# Shaping a nanobody interface against CorA

The starting design was a nanobody modelled against CorA, a magnesium and cobalt transport protein from Bacillota. Its CDR2 lay across an acidic helix and a neighbouring loop, while CDR3 rested on that loop and on further helices.

Target sequence, possibly a single domain: MNIRIKKSRDADKRKTIWLPMEEDKLEEISNELGIEMTTEPNAYIDGSMDERFSKIFGYRDVNIDELNYLMKRLDSFDSREIGKFYATIFGEKLEKMDDLINLTFNMHCYSLVNNFSDLDKLGKDLYLTEKG

Starting nanobody, numbered sequentially rather than by an antibody scheme: QVQLQESGGGLVQAGGSLRLSCTASGRTSSISTMGWFRQAPGKDREFVAAIRLKYGSTDNAGSVKGRFTISRDNAKNTVYLQMNSLKPEDTAVYYCAARGFFLSSNPEWYEYWGQGTQVTVSS

Co-folded model of the target and the binder:
Amino acid sequence: MNIRIKKSRDADKRKTIWLPMEEDKLEEISNELGIEMTTEPNAYIDGSMDERFSKIFGYRDVNIDELNYLMKRLDSFDSREIGKFYATIFGEKLEKMDDLINLTFNMHCYSLVNNFSDLDKLGKDLYLTEKG
Amino acid sequence: QVQLQESGGGLVQAGGSLRLSCTASGRTSSISTMGWFRQAPGKDREFVAAIRLKYGSTDNAGSVKGRFTISRDNAKNTVYLQMNSLKPEDTAVYYCAARGFFLSSNPEWYEYWGQGTQVTVSS
């Protein structure tokens, strides 16, 4: 996942990174940007070239370590699982990183038919998107 | 498989200090973060502090900042919680926790737990 990242919304220094990445590399990038590893949001997403990611996650405060973990979880998903993940986030209106990460462990608890009209709309958009 | 063993709990007067220890054993190469949680009677388990074992970065709950310090000795697979200026509201069972890719205040991200050690702060 291609992501433009900054220490904060108002920071001048930014970097385009590819997640997921190894912990040592993430530490190097965090040091370069002045990001402190804490339990709270410590970085800012300043956009992405991936349209689905930008629609759902663009331009927000995140914990970069949690974001990297979410991307590691999604890296093991096939295209159907990724489609279900994004559709469920849209249908259930999940925004918090804890809820997003928890969803990656609880995909079996959700059905695309539970919120059919909203998921159908998102599903059509996602089906037309070229796979990365 | 990781086993966690806490020690150092006890009874102490308000304003006093205690040092808790937690030693990890077993497959310790599989853990990257260790932390402390506490649970008072009738309350949910609450975050106290966590440390990244490789890099040493730490974070503390707001209620204990400036009073509690988490530290590590990687050679001994041990983390410590130095608790200073103890208050009666610090009375709880303190749990060591491990596993997780990242520092987190969320107990769901910790797979391994110790049995707990009682800390009682009398007024």
């Amino acid at each position: 996942m291609n992501i433009r990242i900054k220490k904060s919304r108002d920071a001048d220094k930014r970097k385009t990174i590819w997640l997921p990445m190894e912990e040592d590399k993430l530490e190097e990038i965090s040091n370069e940007l002045g990001i402190e590893m804490t339990t709270e949001p410590n970085a800012y997403i300043d956009g992405s070239m991936d349209e689905r990611f930008s629609k759902i996650f663009g331009y927000r405060d995140v914990n970069i370590d949690e974001l990297n973990y979410l991307m590691k979880r999604l890296d093991s998903f096939d295209s159907r699982e990724i489609g279900k993940f994004y559709a469920t986030i849209f249908g259930e209106k999940l925004e918090k990183m804890d809820d997003l990460i928890n969803l990656t462990f609880n995909m079996h608890c959700y059905s695309l038919v539970n919120n059919f009209s909203d998921l159908d709309k998102l599903g059509k958009d996602l089906y037309l998107t070229e796979k990365g | 498989q990781v086993q966690l063993q806490e020690s150092g709990g006890g009874l102490v007067q308000a304003g006093g200090s205690l040092r808790l220890s937690c030693t990890a054993s077993g497959r310790t190469s599989s853990i990257s973060t260790m932390g402390w949680f506490r649970q008072a009677p009738g309350k949910d388990r609450e975050f106290v502090a966590a440390i990244r074992l490789k890099y040493g970065s730490t974070d503390n709950a707001g209620s204990v900042k400036g009073r509690f310090t988490i530290s590590r000795d990687n050679a001994k697979n041990t983390v410590y919680l130095q608790m200073n200026s103890l208050k009666p509201e610090d009375t709880a069972v303190y749990y060591c926790a491990a596993r997780g890719f990242f520092l987190s205040s969320n107990p769901e991200w910790y797979e391994y737990w110790g049995q707990g050690t009682q800390v009682t702060v009398s007024s």

All structures and binding effects were computed, and none was tested experimentally.

## 1. Binder positions 54 and 102

Asparagine replaced Lys54, which formed a salt bridge with target Asp24, and valine replaced Phe102, which lay against target Asp65, Glu66 and Tyr69. Relative to the baseline, the best design so far, the pair was predicted to strongly disfavor complex formation. No reliable pose emerged, so lost charge and lost aromatic surface both remained possible causes.

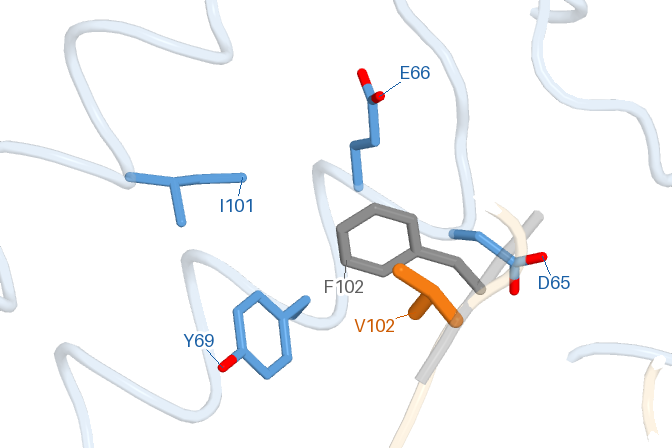
Valine (orange) in place of Phe102 (gray), with target Asp65, Glu66, Tyr69 and Ile101 (blue). Throughout, dashed lines are the polar contacts of just the one model drawn; some don't hold up in repeat predictions, and the text doesn't count them.

## 2. Binder positions 52 and 103

This variant had glycine in place of Arg52, which paired with target Glu23 and Glu27, and tyrosine in place of Leu103, which touched target Thr38. The expected effect on affinity was severely detrimental. The binder could not be placed confidently, perhaps because glycine removed the salt bridges or tyrosine crowded the loop.

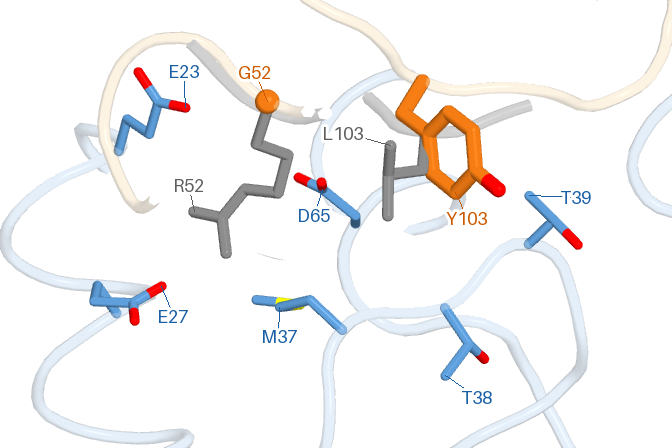
Tyrosine for Leu103 and glycine for Arg52, overlaid on the earlier pose near target Glu23, Glu27 and Thr38.

## 3. Binder positions 57, 101, 106 and 108

Tyrosines replaced Phe101, which rested on target Tyr69, and Asn106, which hydrogen-bonded to target Asp98. Threonine replaced Ser57 and serine replaced Glu108, where the old residues grazed target Met37 and Asn102, respectively. The modelled interaction suffered.

Thr57 packed against Met37 and Tyr101 kept the Tyr69 contact, but Tyr106 met Asp98 without a hydrogen bond. Covering a carboxylate while removing its partner may have outweighed the added packing.

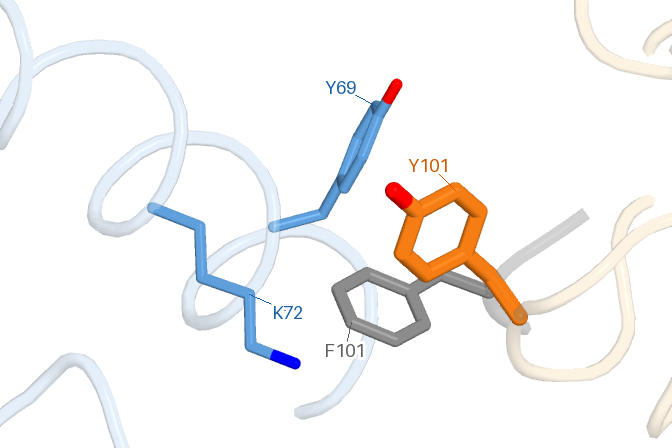
Tyrosine in place of Phe101, with target Tyr69 and Lys72.

## 4. Binder positions 52, 55, 102 and 103

Lysine replaced Arg52 and aspartate replaced Tyr55, both at contacts with target Glu23 and Glu27. Leucine replaced Phe102 by target Tyr69, and glutamate replaced Leu103 by target Thr38. Against the baseline, the set was computed to heavily disfavor association. No dependable pose formed, plausibly because the acidic surface repelled the new carboxylates.

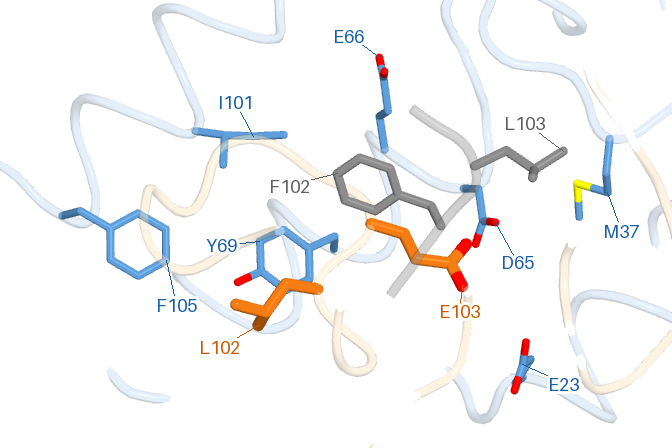
Leucine for Phe102 and glutamate for Leu103, overlaid on the earlier pose near target Met37, Asp65, Glu66 and Tyr69.

## 5. Binder positions 59 and 105

Tyrosine replaced Asp59, which hydrogen-bonded to the backbone and side chain of target Thr39, and glutamate replaced Ser105, which also touched Thr39. The predicted effect on affinity was very harmful. The binding geometry became uncertain, suggesting that this loop needed the aspartate's bonds or had little room for larger side chains.

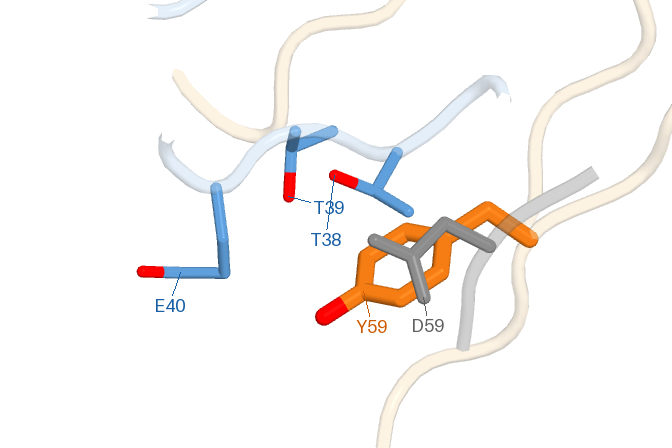
Tyrosine in place of Asp59, with target Thr38, Thr39 and Glu40.

## 6. Binder positions 52, 59, 101 and 108

Asparagine replaced the salt-bridging Arg52, and glutamate replaced Asp59 at target Thr39. Proline replaced Phe101 at target Tyr69, and glycine replaced the peripheral Glu108. The computed interaction suffered greatly. Without a trustworthy pose, no single cause stood out, since charge pairing, hydrogen-bond reach and backbone flexibility could all have changed.

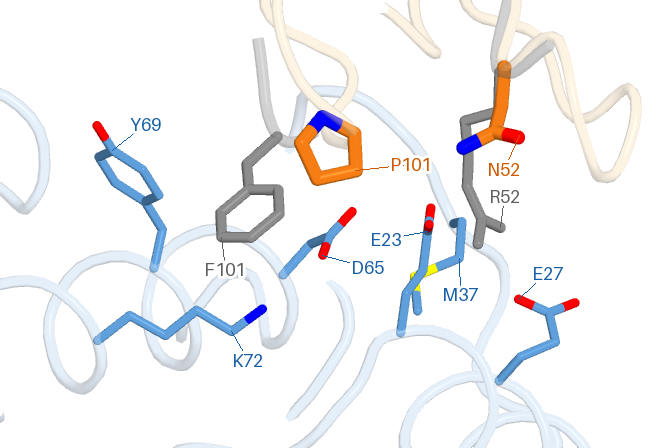
Proline for Phe101 and asparagine for Arg52, overlaid on the earlier pose near target Glu23, Glu27 and Tyr69.

## 7. Binder positions 55, 59, 102 and 103

Histidines replaced Tyr55, which hydrogen-bonded to target Asp24, and Phe102, which met target Tyr69. Threonine replaced Asp59 and serine replaced Leu103, both at contacts with target Thr38. These substitutions were predicted to make complex formation far less favorable than for the baseline. The model settled on no clear arrangement, possibly because CDR3 had lost hydrophobic surface.

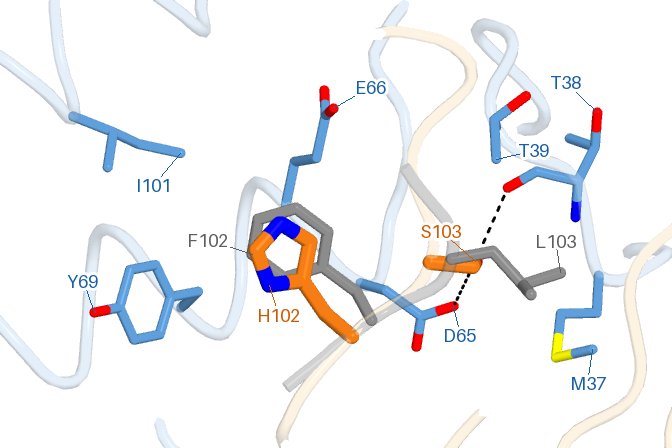
Histidine for Phe102 and serine for Leu103, with target Thr38, Asp65, Glu66 and Tyr69.

## 8. Binder positions 104 and 105

Glycine replaced Ser104, which only brushed target Thr39, and glutamate replaced Ser105, which sat against it. The expected effect on affinity was strongly detrimental, and the pose was unresolved. Glutamate at 105 was shared with variant 5, making its size or charge a suspect, although it was never tested alone.

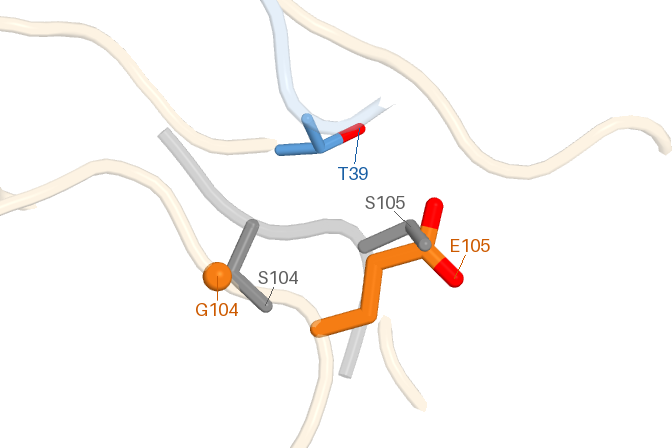
Glutamate for Ser105 and glycine for Ser104, with target Thr39.

## 9. Binder positions 32 and 105

This variant had tyrosine in place of Ser32, a CDR1 residue without lasting target contact, and alanine in place of Ser105 at target Thr39. The modelled interaction benefited, and the variant became the baseline.

Tyr32 reached target Glu23 and hydrogen-bonded to target Asp65. Ala105 only skimmed Thr39, which binder Leu103 now contacted. The long, hydroxyl-tipped tyrosine probably helped by bringing CDR1 into the interface, though alanine may have contributed.

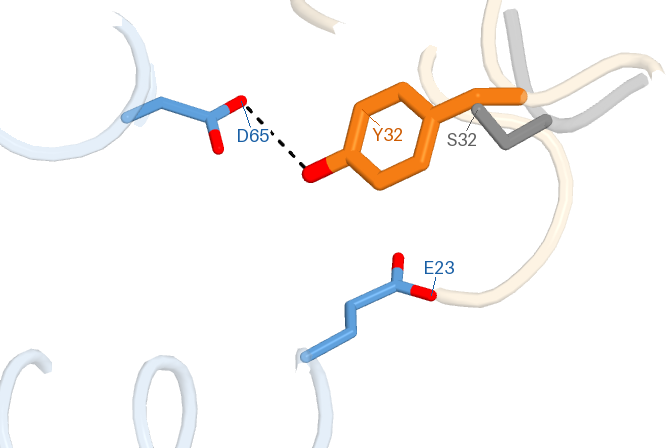
Tyrosine in place of Ser32, with target Glu23 and Asp65.

## 10. Binder positions 54, 55, 58 and 99

Arginines replaced Lys54 and Tyr55, both of which contacted target Glu23 and Asp24. Serine replaced Thr58, which grazed target Met37, and asparagine replaced Arg99, which had no stable target partner. Relative to the baseline, the set was predicted to favor complex formation and was carried forward.

Arg54 formed salt bridges with Glu23 and Asp24, and Arg55 with Asp24, while Ser58 and Asn99 gained nothing. The backbone of binder Leu103 also bonded to target Asp65. Better charge pairing along the acidic helix was a plausible explanation.

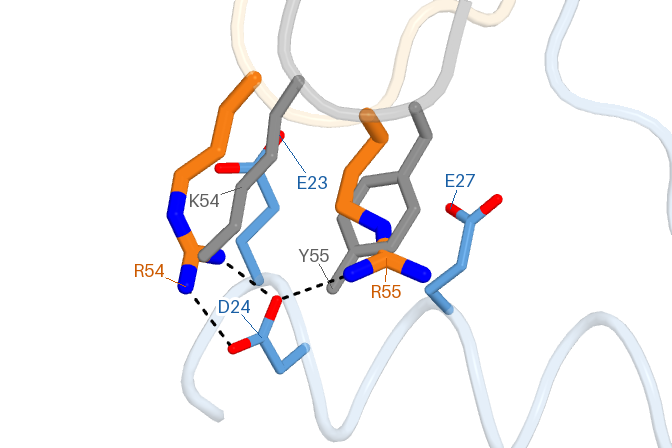
Arginines in place of Tyr55 and Lys54, with target Glu23, Asp24 and Glu27.

## 11. Binder positions 55, 100, 102 and 104

Isoleucine replaced Arg55, the partner of target Asp24, and leucine replaced Phe102, which by now spanned target Asp65, Glu66, Tyr69 and Ile101. Arginine replaced the unengaged Gly100, and threonine replaced Ser104 near target Thr39. The computed effect on affinity was highly detrimental.

Ile55 lacked the salt bridge, and Leu102 no longer reached Asp65 or Ile101. Arg100 found no steady partner and Thr104 stayed marginal, so the losses at 55 and 102 seemed the likelier causes.

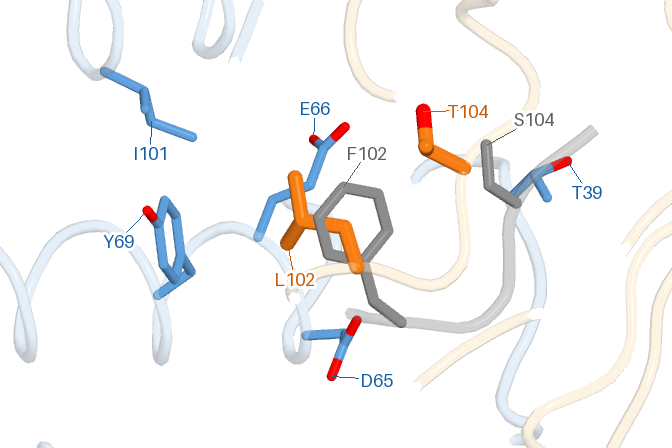
Leucine for Phe102 and threonine for Ser104, with target Thr39, Asp65, Glu66, Tyr69 and Ile101.

## 12. Binder positions 101 and 102

Tryptophans replaced Phe101 and Phe102, both of which leaned on target Tyr69. The predicted interaction suffered badly.

The larger rings kept the same neighbours, but binder Tyr32 lost its hold on target Asp65, and binder Arg52 exchanged target Glu27 for Asp65. Extra bulk may have disturbed the surrounding polar network.

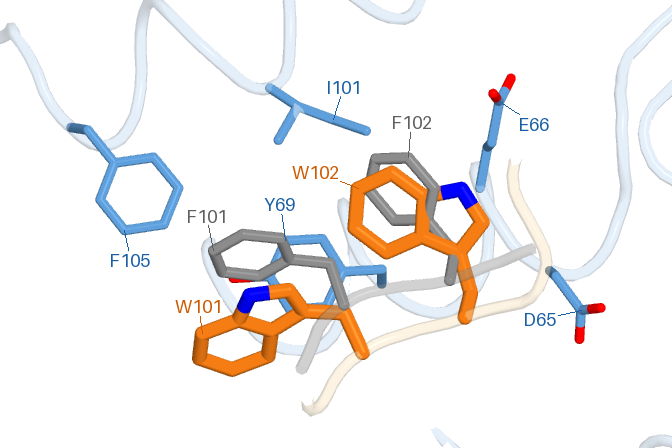
Tryptophans in place of Phe102 and Phe101, with target Asp65, Glu66, Tyr69, Ile101 and Phe105.

## 13. Binder positions 55, 101, 102 and 104

Leucines replaced Arg55 at target Asp24 and Phe102 between target Asp65 and Ile101. Tyrosine replaced Phe101 at target Tyr69, and alanine replaced Ser104 near target Thr39. Compared with the baseline, the combination was expected to sharply disfavor binding.

Tyr101 and Ala104 kept their predecessors' contacts, but the losses at 55 and 102 repeated those of variant 11, suggesting a shared cause. Binder Tyr32 also released Asp65, and binder Arg52 traded its bridge to target Glu23 for one to Asp65.

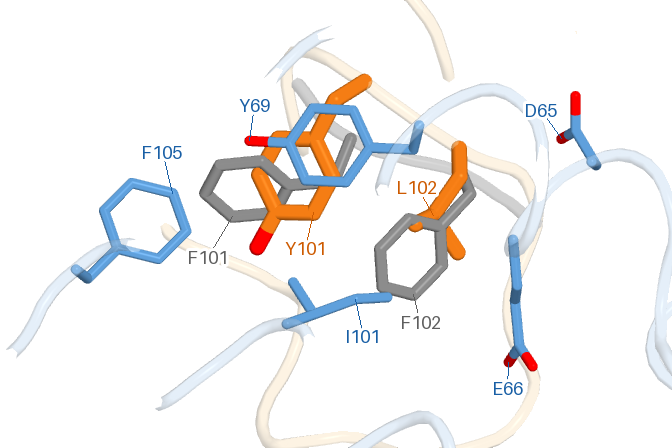
Leucine for Phe102 and tyrosine for Phe101, with target Asp65, Glu66, Tyr69 and Ile101.

## 14. Binder positions 55 and 104

Serine replaced Arg55, which bridged to target Asp24, and threonine replaced Ser104, which lightly touched target Thr39. The predicted effect on affinity was beneficial, and both substitutions entered the baseline.

Ser55 hydrogen-bonded to target Glu23 through both backbone and side chain, while Thr104 remained peripheral. Binder Ser57 gained a hydrogen bond to target Glu27, and binder Arg52 added a bridge to target Asp65. A small polar residue may have let CDR2 settle closer, compensating for the lost charge.

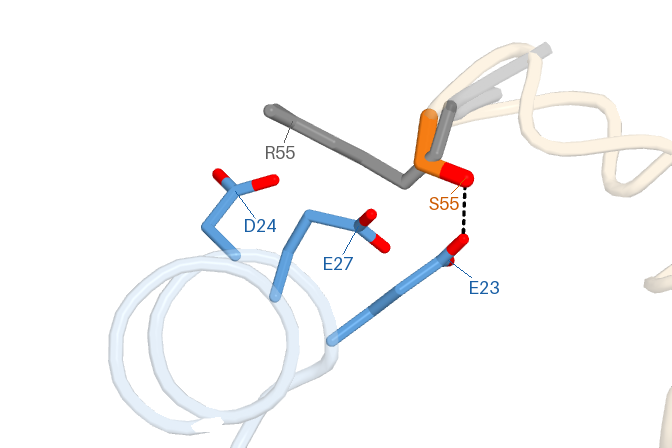
Serine in place of Arg55, with target Glu23, Asp24 and Glu27.

## 15. Binder positions 57 and 102

Threonine replaced Ser57, which contacted target Glu27 and Met37, and tryptophan replaced Phe102 on the patch around target Tyr69. The modelled interaction suffered severely.

Both positions kept their partners, yet binder Tyr32 again lost target Asp65, and binder Arg52 left Met37. The resemblance to variant 12 suggested that tryptophan was too bulky here.

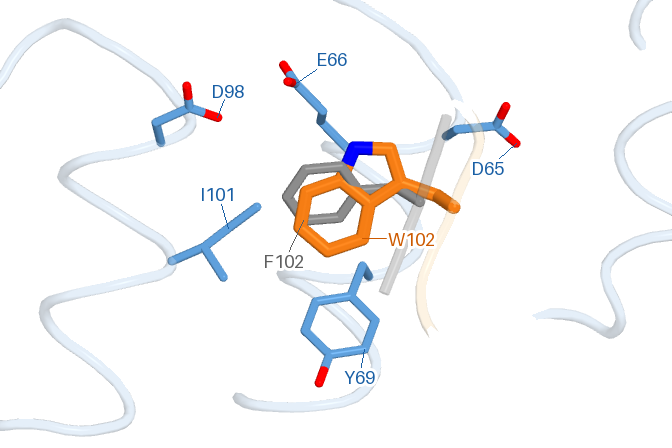
Tryptophan in place of Phe102, with target Asp65, Glu66, Tyr69, Asp98 and Ile101.

## The resulting design

Variant 14 was the best overall, with far better predicted binding than the start. It carried the new residues Tyr32, Arg54, Ser55, Ser58, Asn99, Thr104 and Ala105.

Final sequence: QVQLQESGGGLVQAGGSLRLSCTASGRTSSIYTMGWFRQAPGKDREFVAAIRLRSGSSDNAGSVKGRFTISRDNAKNTVYLQMNSLKPEDTAVYYCAANGFFLTANPEWYEYWGQGTQVTVSS

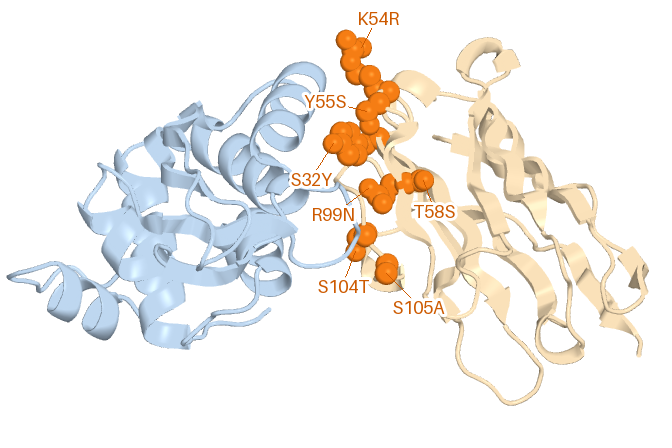
The final complex, with the target pale blue, the binder pale orange and the changed side chains as orange spheres.

## What this target wants

Because substitutions always came in groups, preferences at single positions remained inferences. Facing target Glu23, Asp24, Glu27 and Asp65, the predictions favored positive charges and hydrogen-bond donors: arginines at binder positions 52 and 54, serines at 55 and 57, and tyrosine at 32. At the target loop from Met37 to Thr39, they favored keeping binder Asp59 and Leu103, with a small residue at 105.

Around target Tyr69, they favored phenylalanines at binder positions 101 and 102, while binder Asn106 bonded to target Asp98 and the unvaried Trp109 covered target Ile101. They disfavored combinations that removed Arg52, made position 55 aliphatic, added acids at 55, 103 or 105, or gave position 102 a side chain smaller or larger than phenylalanine.